# Editing a minibinder against an SH3 domain-containing protein

The target is an SH3 domain-containing protein from Actinomycetes.

Target sequence: MSARTIVRVAAASAMGAALVLGATPVTAQAAESSVTSAAACHSEAWGPYDGGYAFTVSGKKSPLRPAGPYSECGIYYVPANTEFSIDCRLYNDVGNLWYHGDVYVNGAYHTGWMFAGNLSLPYESNYAWC

Starting binder: QRARRERREAELKLRILEKMLRKVERDNDDPELVREMRRLYREMKRLMEEGGAFEDIMRLYDRASYLYRQWPEERRRRQ

This is the structural model for those sequences.
């Protein structure tokens, strides 16, 4: 059992440095928050402010992520060389460039986020920020 | 040079408005919004084709964009 989960530590308050101050939950909370935050997919505001488009890269399928601009978010795979109608772009919380937009695949529009590395350079774009 | 810049701006805004209209049309849960945005889009196109004043063209765009932004964010995200 790890020393951090050793609530079973019956011994001296010295081992309770994380527990001694009644506020030691702060340290535990910070650790838990850090782990939880690193794993979480979350949404970002967007709007259709760009008049341009790009194409998904050739040679592979590209992940479109409806829920948010993070690698933890679920994927809809888009074929190579598919037109991606750009809405806007942003840097996500870890500093990576993502585009929000739509693709038309299998007779339906799919809306979501795509990492810039999966896209060509934009065409006719005004490089709008979300 | 001014006229060329204004034409490029109007064309850009028309493409943006078309994207906005496509999004509200796909949801189809607010027919009044769809109808009004279609009307504004058609009028904007008409003014551009007829050489209408740039300020009038942009006023139509601004009105349509305003209507789009009033559309609840939750509905926009459902697409």
């Amino acid at each position: 059992m790890s020393a951090r989960t050793i609530v079973r530590v019956a011994a001296a308050s010295a081992m309770g440095a994380a527990l001694v101050l009644g506020a030691t939950p702060v340290t535990a909370q910070a650790a838990e928050s850090s782990v939880t935050s690193a794993a979480a997919c979350h949404s970002e505001a967007w709007g259709p402010y760009d008049g341009g488009y790009a194409f998904t890269v050739s040679g592979k399928k590209s992940p479109l992520r409806p829920a948010g601009p993070y690698s933890e978010c679920g994927i809809y795979y888009v074929p190579a060389n598919t037109e991606f109608s750009i809405d806007c772009r942003l840097y996500n919380d870890v500093g990576n460039l993502w585009y929000h937009g739509d693709v038309y695949v299998n007779g339906a529009y799919h809306t979501g986020w795509m990492f810039a590395g999966n896209l060509s350079l934009p065409y006719e774009s005004n490089y709008a920020w979300c | 040079q001014r006229a060329r810049r204004e034409r490029r701006e109007a064309e850009l805004k028309l493409r943006i408005l078309e994207k906005m209209l496509r999004k509200v049309e796909r949801d189809n849960d607010d027919p009044e919004l769809v109808r009004e945005m279609r009307r504004l889009y058609r009028e904007m196109k008409r003014l551009m084709e007829e050489g209408g004043a740039f300020e009038d063209i942009m006023r139509l765009y601004d009105r349509a964009s305003y209507l789009y932004r009033q559309w609840p964010e939750e509905r926009r995200r459902r697409q």

None of these binders has been made or tested; the structures and binding effects are all predictions.

## The first helix and the target's Pro48 loop

We begin with I16N, and predicted affinity is far lower. In the parent, our best design so far, Ile16 on the first helix rests against target Tyr49 and Asp50. Asparagine is similar in size but polar, and no reliable pose emerges, which suggests that nonpolar packing matters here.

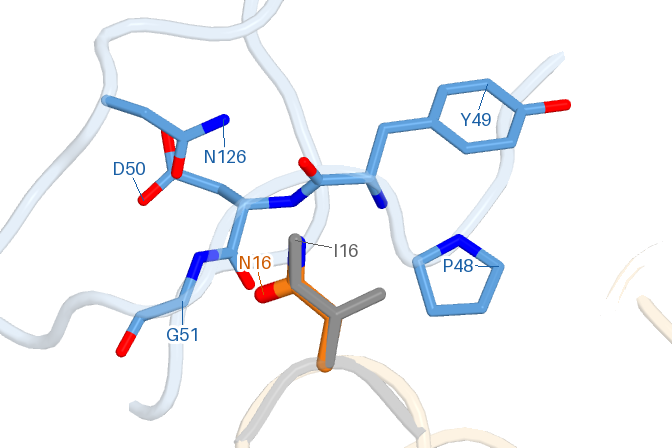
I16N overlaid on the parent's pose, with the old side chain gray, the new one orange, and target residues including Tyr49 and Asp50 blue. Here and below, any dashes link polar atoms that lie close in one sampled model; only those that persist from model to model count as bonds in the text.

Trial 2 pairs I16S with R26M, and predicted affinity again falls steeply. Besides shrinking Ile16, this removes the first helix's Arg26, which forms a salt bridge with target Asp102 and leans on Tyr109. The binder cannot be placed confidently, and we cannot separate the edits' effects.

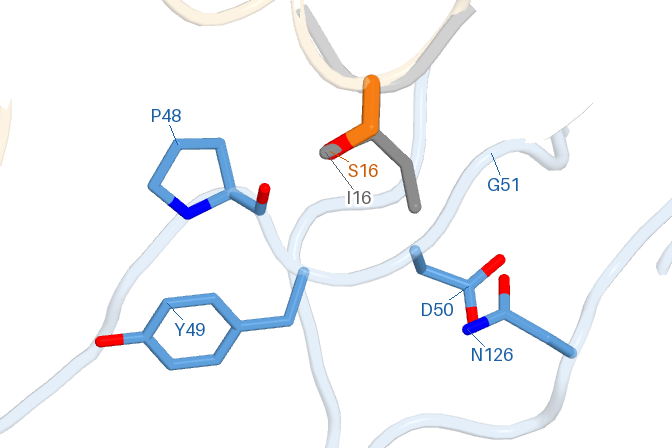
I16S on the parent's pose, near target Tyr49 and Asp50.

With R26A and Y68L, trial 3 also has much lower predicted affinity. Alanine cannot keep the salt bridge to target Asp102, and leucine replaces a third-helix aromatic ring that lies against target Pro48. Either loss could matter, but the pose is too uncertain to tell.

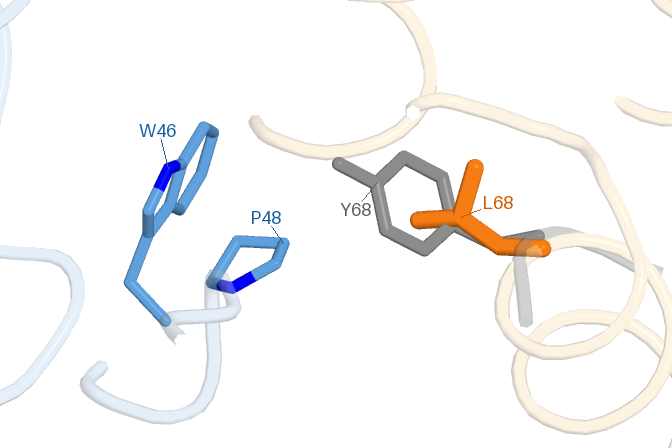
Y68L on the parent's pose, beside target Trp46 and Pro48.

Trial 4 combines I16R and K19L: predicted affinity is far lower. The parent's Lys19, a helical turn from Ile16, hydrogen-bonds to target Ser85 and the backbone of Asp50, Gly52 and Ile86. Leucine's side chain cannot do that, while arginine brings charge to a packing position. No dependable pose remains.

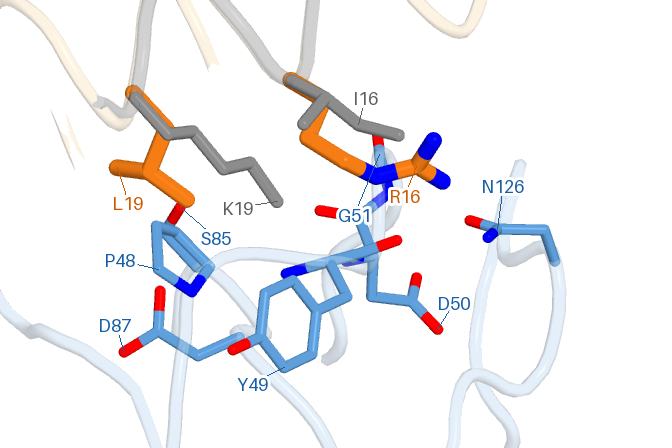
I16R and K19L on the parent's pose, with target Tyr49, Asp50 and Ser85.

## Around target Asp87 and Asn126

In trial 5, K13A and K23R give higher predicted affinity. Both lie on the first helix, where position 13 makes no lasting contact before or after. Arg23 keeps lysine's salt bridges to target Asp87 and Asp102 and its packing against Trp46, though not Pro48. Elsewhere, binder Glu74 and Arg78 now reach target Tyr49, and binder Arg77 meets Trp46. Arginine's broad charged group may suit the aspartates, but neither edit is tried alone. Both carry forward.

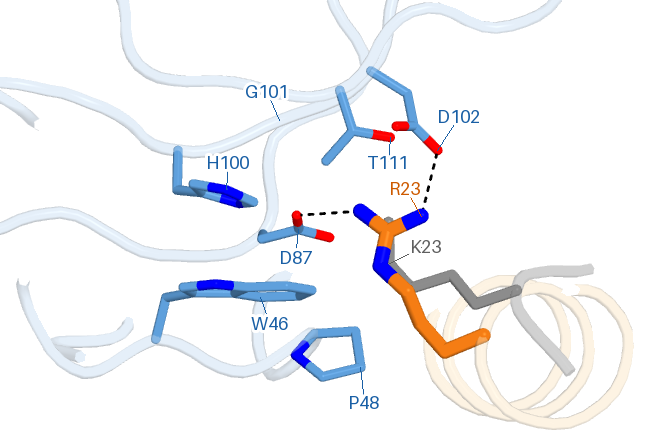
K23R among target Trp46, Asp87 and Asp102.

Trial 6 makes L12N, and predicted affinity rises above the new parent's. Leu12, on the first helix, packs against target Gly51 and Asn126. Asparagine preserves that fit and adds hydrogen bonds to target Asp50, Asn126 and the backbone of Gly51 and Glu124, so an amide probably suits this polar spot better. Meanwhile, binder Ile16 reaches target Pro48, and binder Lys19 trades some loop contacts for a salt bridge with target Asp87. L12N joins the parent.

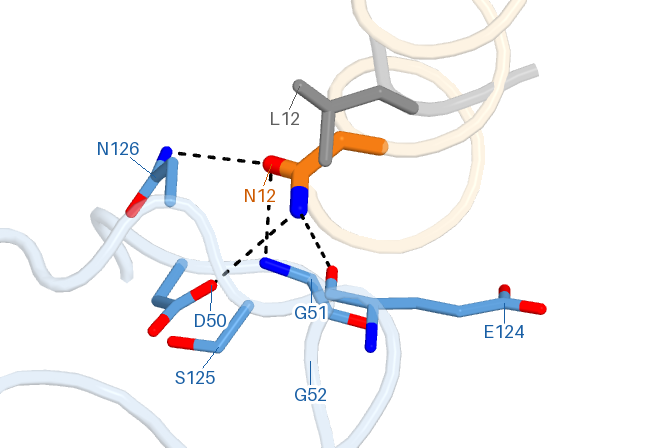
L12N with target Asp50, Gly51, Glu124 and Asn126.

## The middle of the first helix and its neighbors

Next is K19Y, in trial 7, and predicted affinity drops sharply. The parent's Lys19 now pairs with target Asp87 while hydrogen-bonding to Ser85 and the backbone of Asp50 and Ile86. A bulky, neutral ring presumably cannot fill that role, and no convincing pose appears.

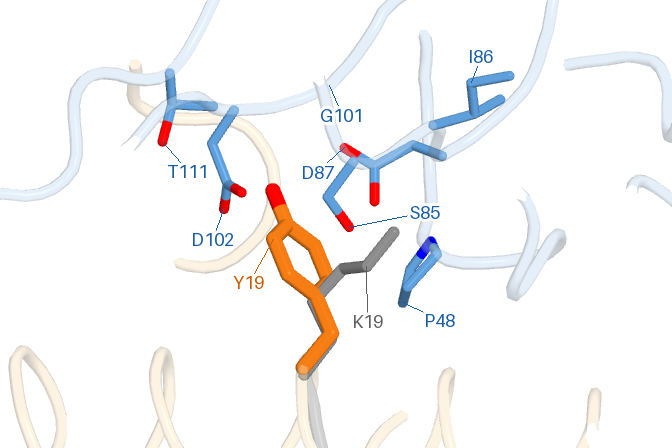
K19Y on the parent's pose, near target Ser85, Ile86 and Asp87.

Trial 8, I16T with Y68V, leaves predicted affinity much lower. The binder shifts: Thr16 meets target Gly51 instead of Pro48, Tyr49 and Asp50, while Val68 touches Pro48 and Tyr49. Binder Asn12 loses its hold on target Asp50 and Gly51. The smaller side chains may together seat the helix less favorably.

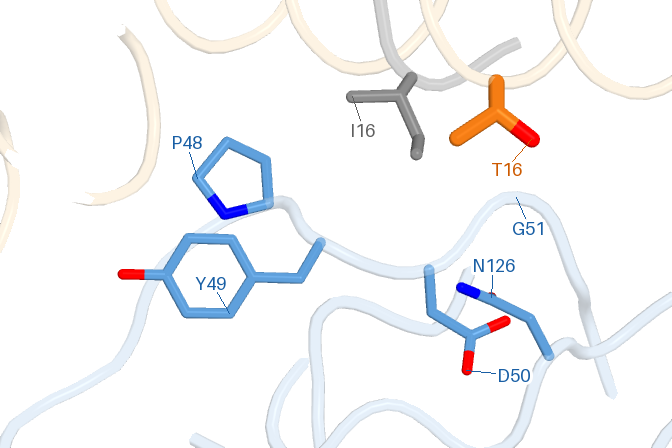
I16T beside target Pro48, Tyr49, Asp50 and Gly51.

What about R22K, in trial 9? Predicted affinity is lower. Binder Arg22 forms a salt bridge with target Asp102 and lies against Tyr109, whereas lysine merely grazes Tyr109. Despite some new contacts elsewhere, binder Asn12 and Lys19 lose their bonds to target Asp50 and Asp87, respectively. Positive charge alone seems insufficient; arginine's reach and flat tip may count too.

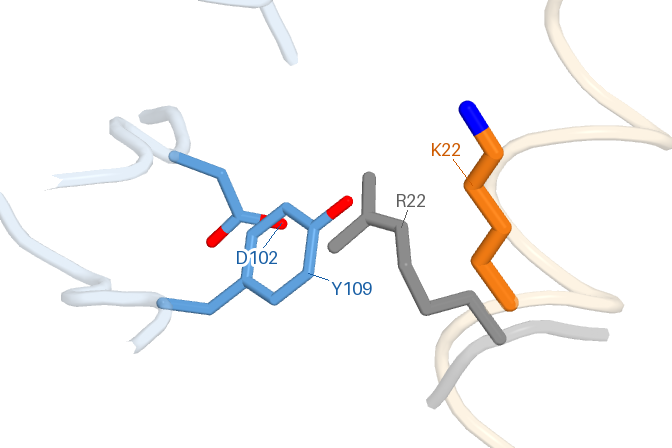
R22K with target Asp102 and Tyr109.

For K19Q, trial 10, predicted affinity is far below the parent's. Glutamine can hydrogen-bond, but it cannot replace lysine's salt bridge to target Asp87, and the binder's placement becomes uncertain. That points to a need for positive charge.

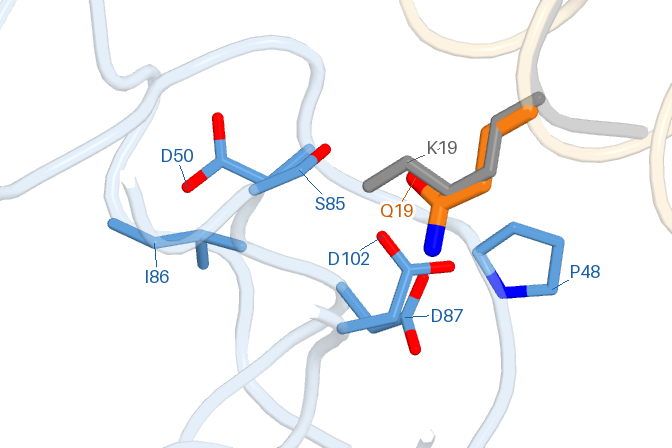
K19Q on the parent's pose, near target Asp50, Ser85 and Asp87.

Trial 11 brings I16H and R26E, with a large fall in predicted affinity. Histidine puts a polar ring where isoleucine fits against the target's Pro48 loop. Binder Arg26 now only brushes target Thr111, though glutamate might be repelled by this acidic region. Without a trustworthy pose, both explanations stay open.

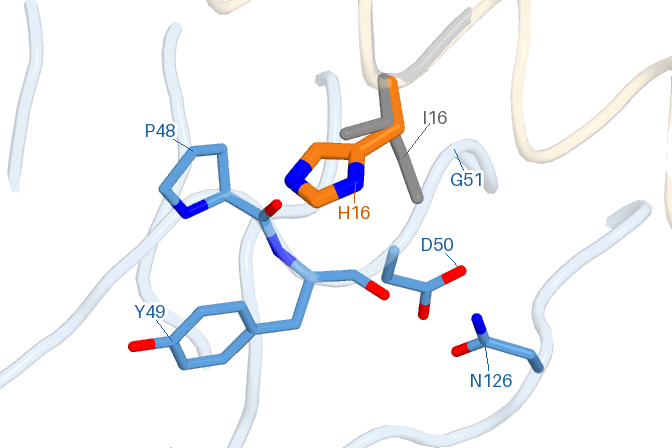
I16H on the parent's pose, beside target Pro48, Tyr49 and Asp50.

K19E and R77F, in trial 12, likewise send predicted affinity far lower. Glutamate reverses the charge facing target Asp87, and phenylalanine replaces a fourth-helix arginine resting on target Trp46. No clear pose results. The other edits at binder position 19 suggest that losing lysine could suffice.

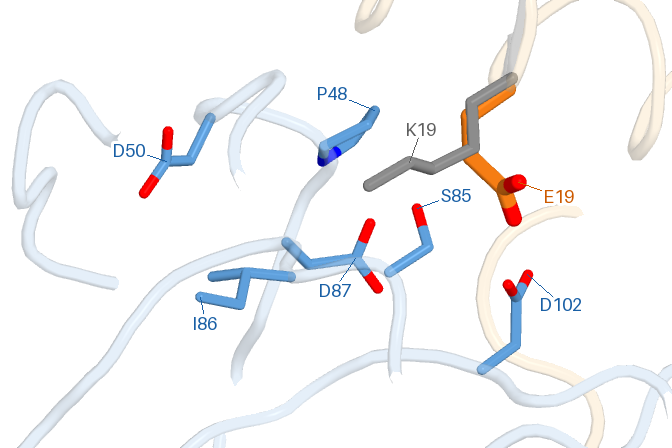
K19E on the parent's pose, with target Ser85, Asp87 and Asp102.

## Along the binder, from its amino terminus

Trial 13 is Q1N, and predicted affinity is essentially unchanged. Neither amide makes steady contact with the target from this terminal loop, so little effect makes sense. The parent keeps Gln1.

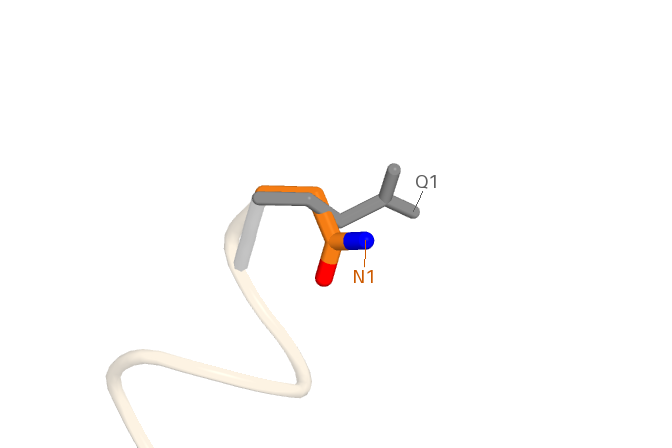
Q1N, with no target residue close enough to draw.

In trial 14, K19R lowers predicted affinity. Arginine retains the salt bridge to target Asp87 and the backbone bonds to Asp50 and Ile86, but touches Ser85 without a hydrogen bond. Binder Asn12 also loses its bond to target Asp50. Keeping the charge apparently softens the penalty compared with tyrosine or glutamine, while lysine's compact tip seems to fit best.

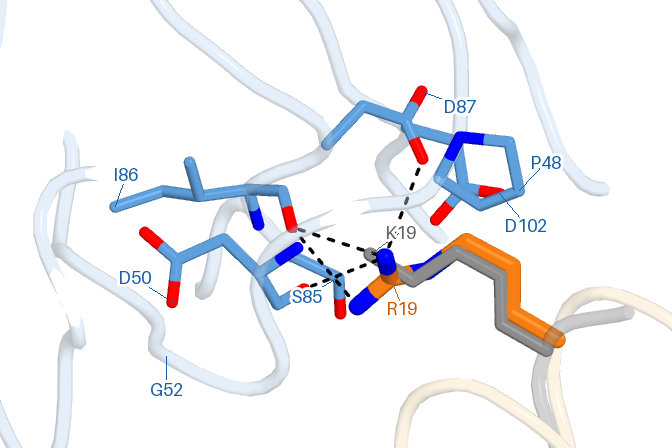
K19R among target Asp50, Ser85, Ile86 and Asp87.

With E18K, trial 15, predicted affinity stays about level. Although it sits beside Lys19 on the first helix, position 18 has no persistent target contact with either charge. The edit is not kept.

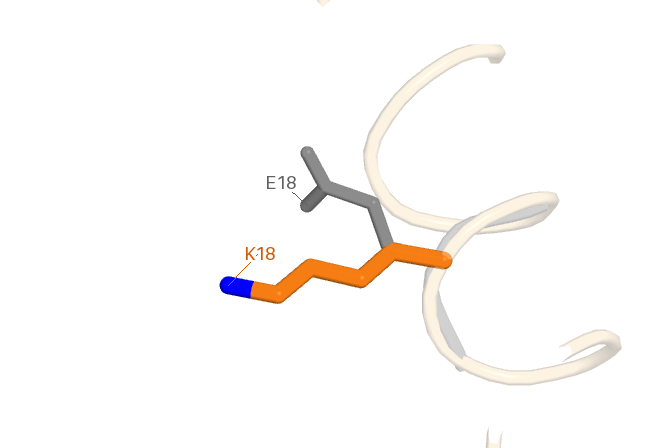
E18K, with no target residue near enough to show.

## The target's loops at Gly51 and Glu124

Trial 16 introduces R15M, and predicted affinity is much lower. Arg15, on the first helix, packs against target Gly51 and Glu124, hydrogen-bonds to both backbones, and forms a salt bridge with Glu124. Methionine keeps only the Gly51 packing, and binder Asn12 loses its bond to target Asp50. Arginine's polar contacts therefore look central.

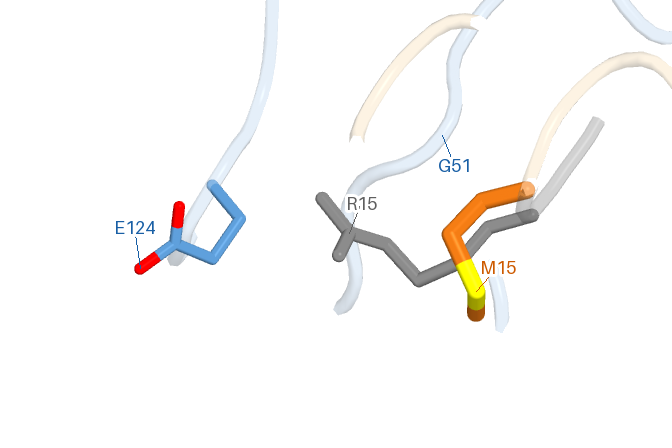
R15M with target Gly51 and Glu124.

Combining I16S with E74I in trial 17 gives lower predicted affinity. Ser16 exchanges isoleucine's packing for a hydrogen bond to the backbone of target Pro48. On the fourth helix, Ile74 loses glutamate's faint contact with target Trp46, Gly47 and Pro48, while binder Arg69 gains packing against target Tyr49. The loss is milder than when I16S accompanies R26M, but both the parent and the partner edit differ, so we cannot say why.

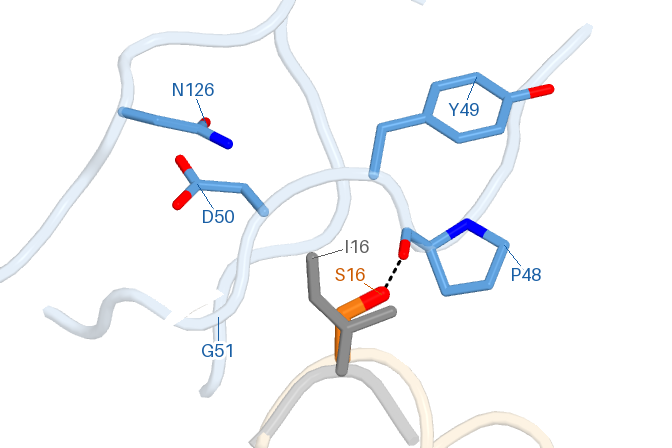
I16S near target Pro48, Tyr49 and Asp50.

Trial 18 joins R15M to K19M, and predicted affinity is far lower. Methionines preserve much of the side chains' length but remove the charges that pair with target Glu124 and Asp87. No credible pose is found, consistent with the losses from single edits at both positions.

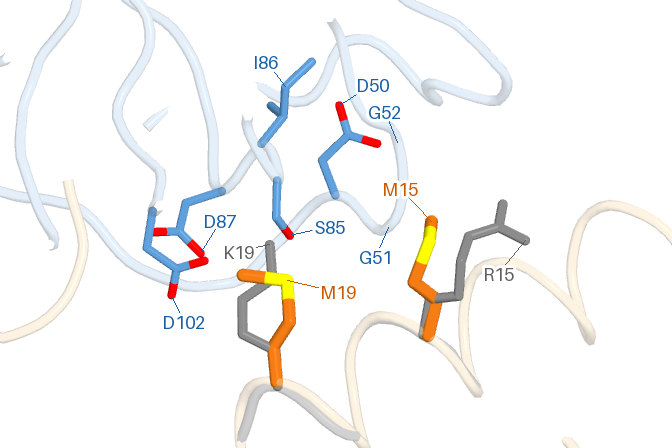
R15M and K19M on the parent's pose, with target Gly51, Ser85 and Asp87.

## The interface as a whole

The best design is the one from trial 6, carrying L12N, K13A and K23R. Its predicted affinity is far higher than the starting binder's, and its interface is modelled with confidence.

Final binder: QRARRERREAENALRILEKMLRRVERDNDDPELVREMRRLYREMKRLMEEGGAFEDIMRLYDRASYLYRQWPEERRRRQ

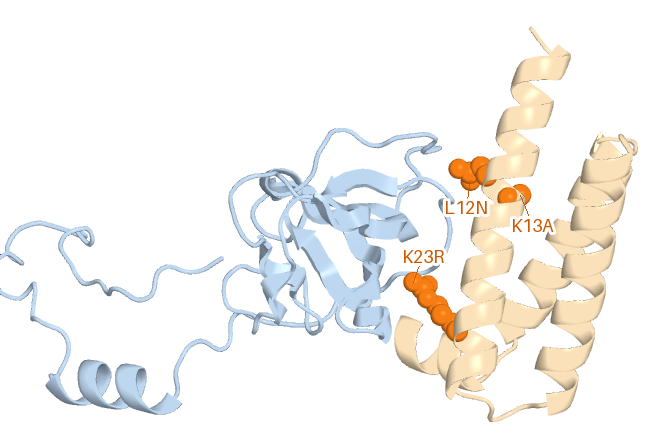
The final complex, with the target pale blue, the binder pale orange, and the side chains changed by L12N, K13A and K23R as orange spheres.

So what does this target want? The predictions favor a helix that offers positive charges and hydrogen bonds to acidic side chains and exposed backbone. The clearest preferences are binder Arg15 facing target Glu124, binder Lys19 facing target Ser85 and Asp87, and nonpolar Ile16 against the target's Pro48 loop. They also favor a small amide at binder position 12 and arginine at 22. Arginine at 23 fits beside target Asp87 and Asp102, though its predicted benefit is seen only alongside K13A.

Binder Met20 and Tyr68 cover target Pro48, and binder Arg77 rests on target Trp46, but no trial isolates their contributions. Binder positions 1 and 18 tolerate the edits tried. The predictions argue against removing the charge at 15 or 19, making 16 polar, or treating lysine and arginine as interchangeable: position 19 prefers lysine, and position 22 prefers arginine.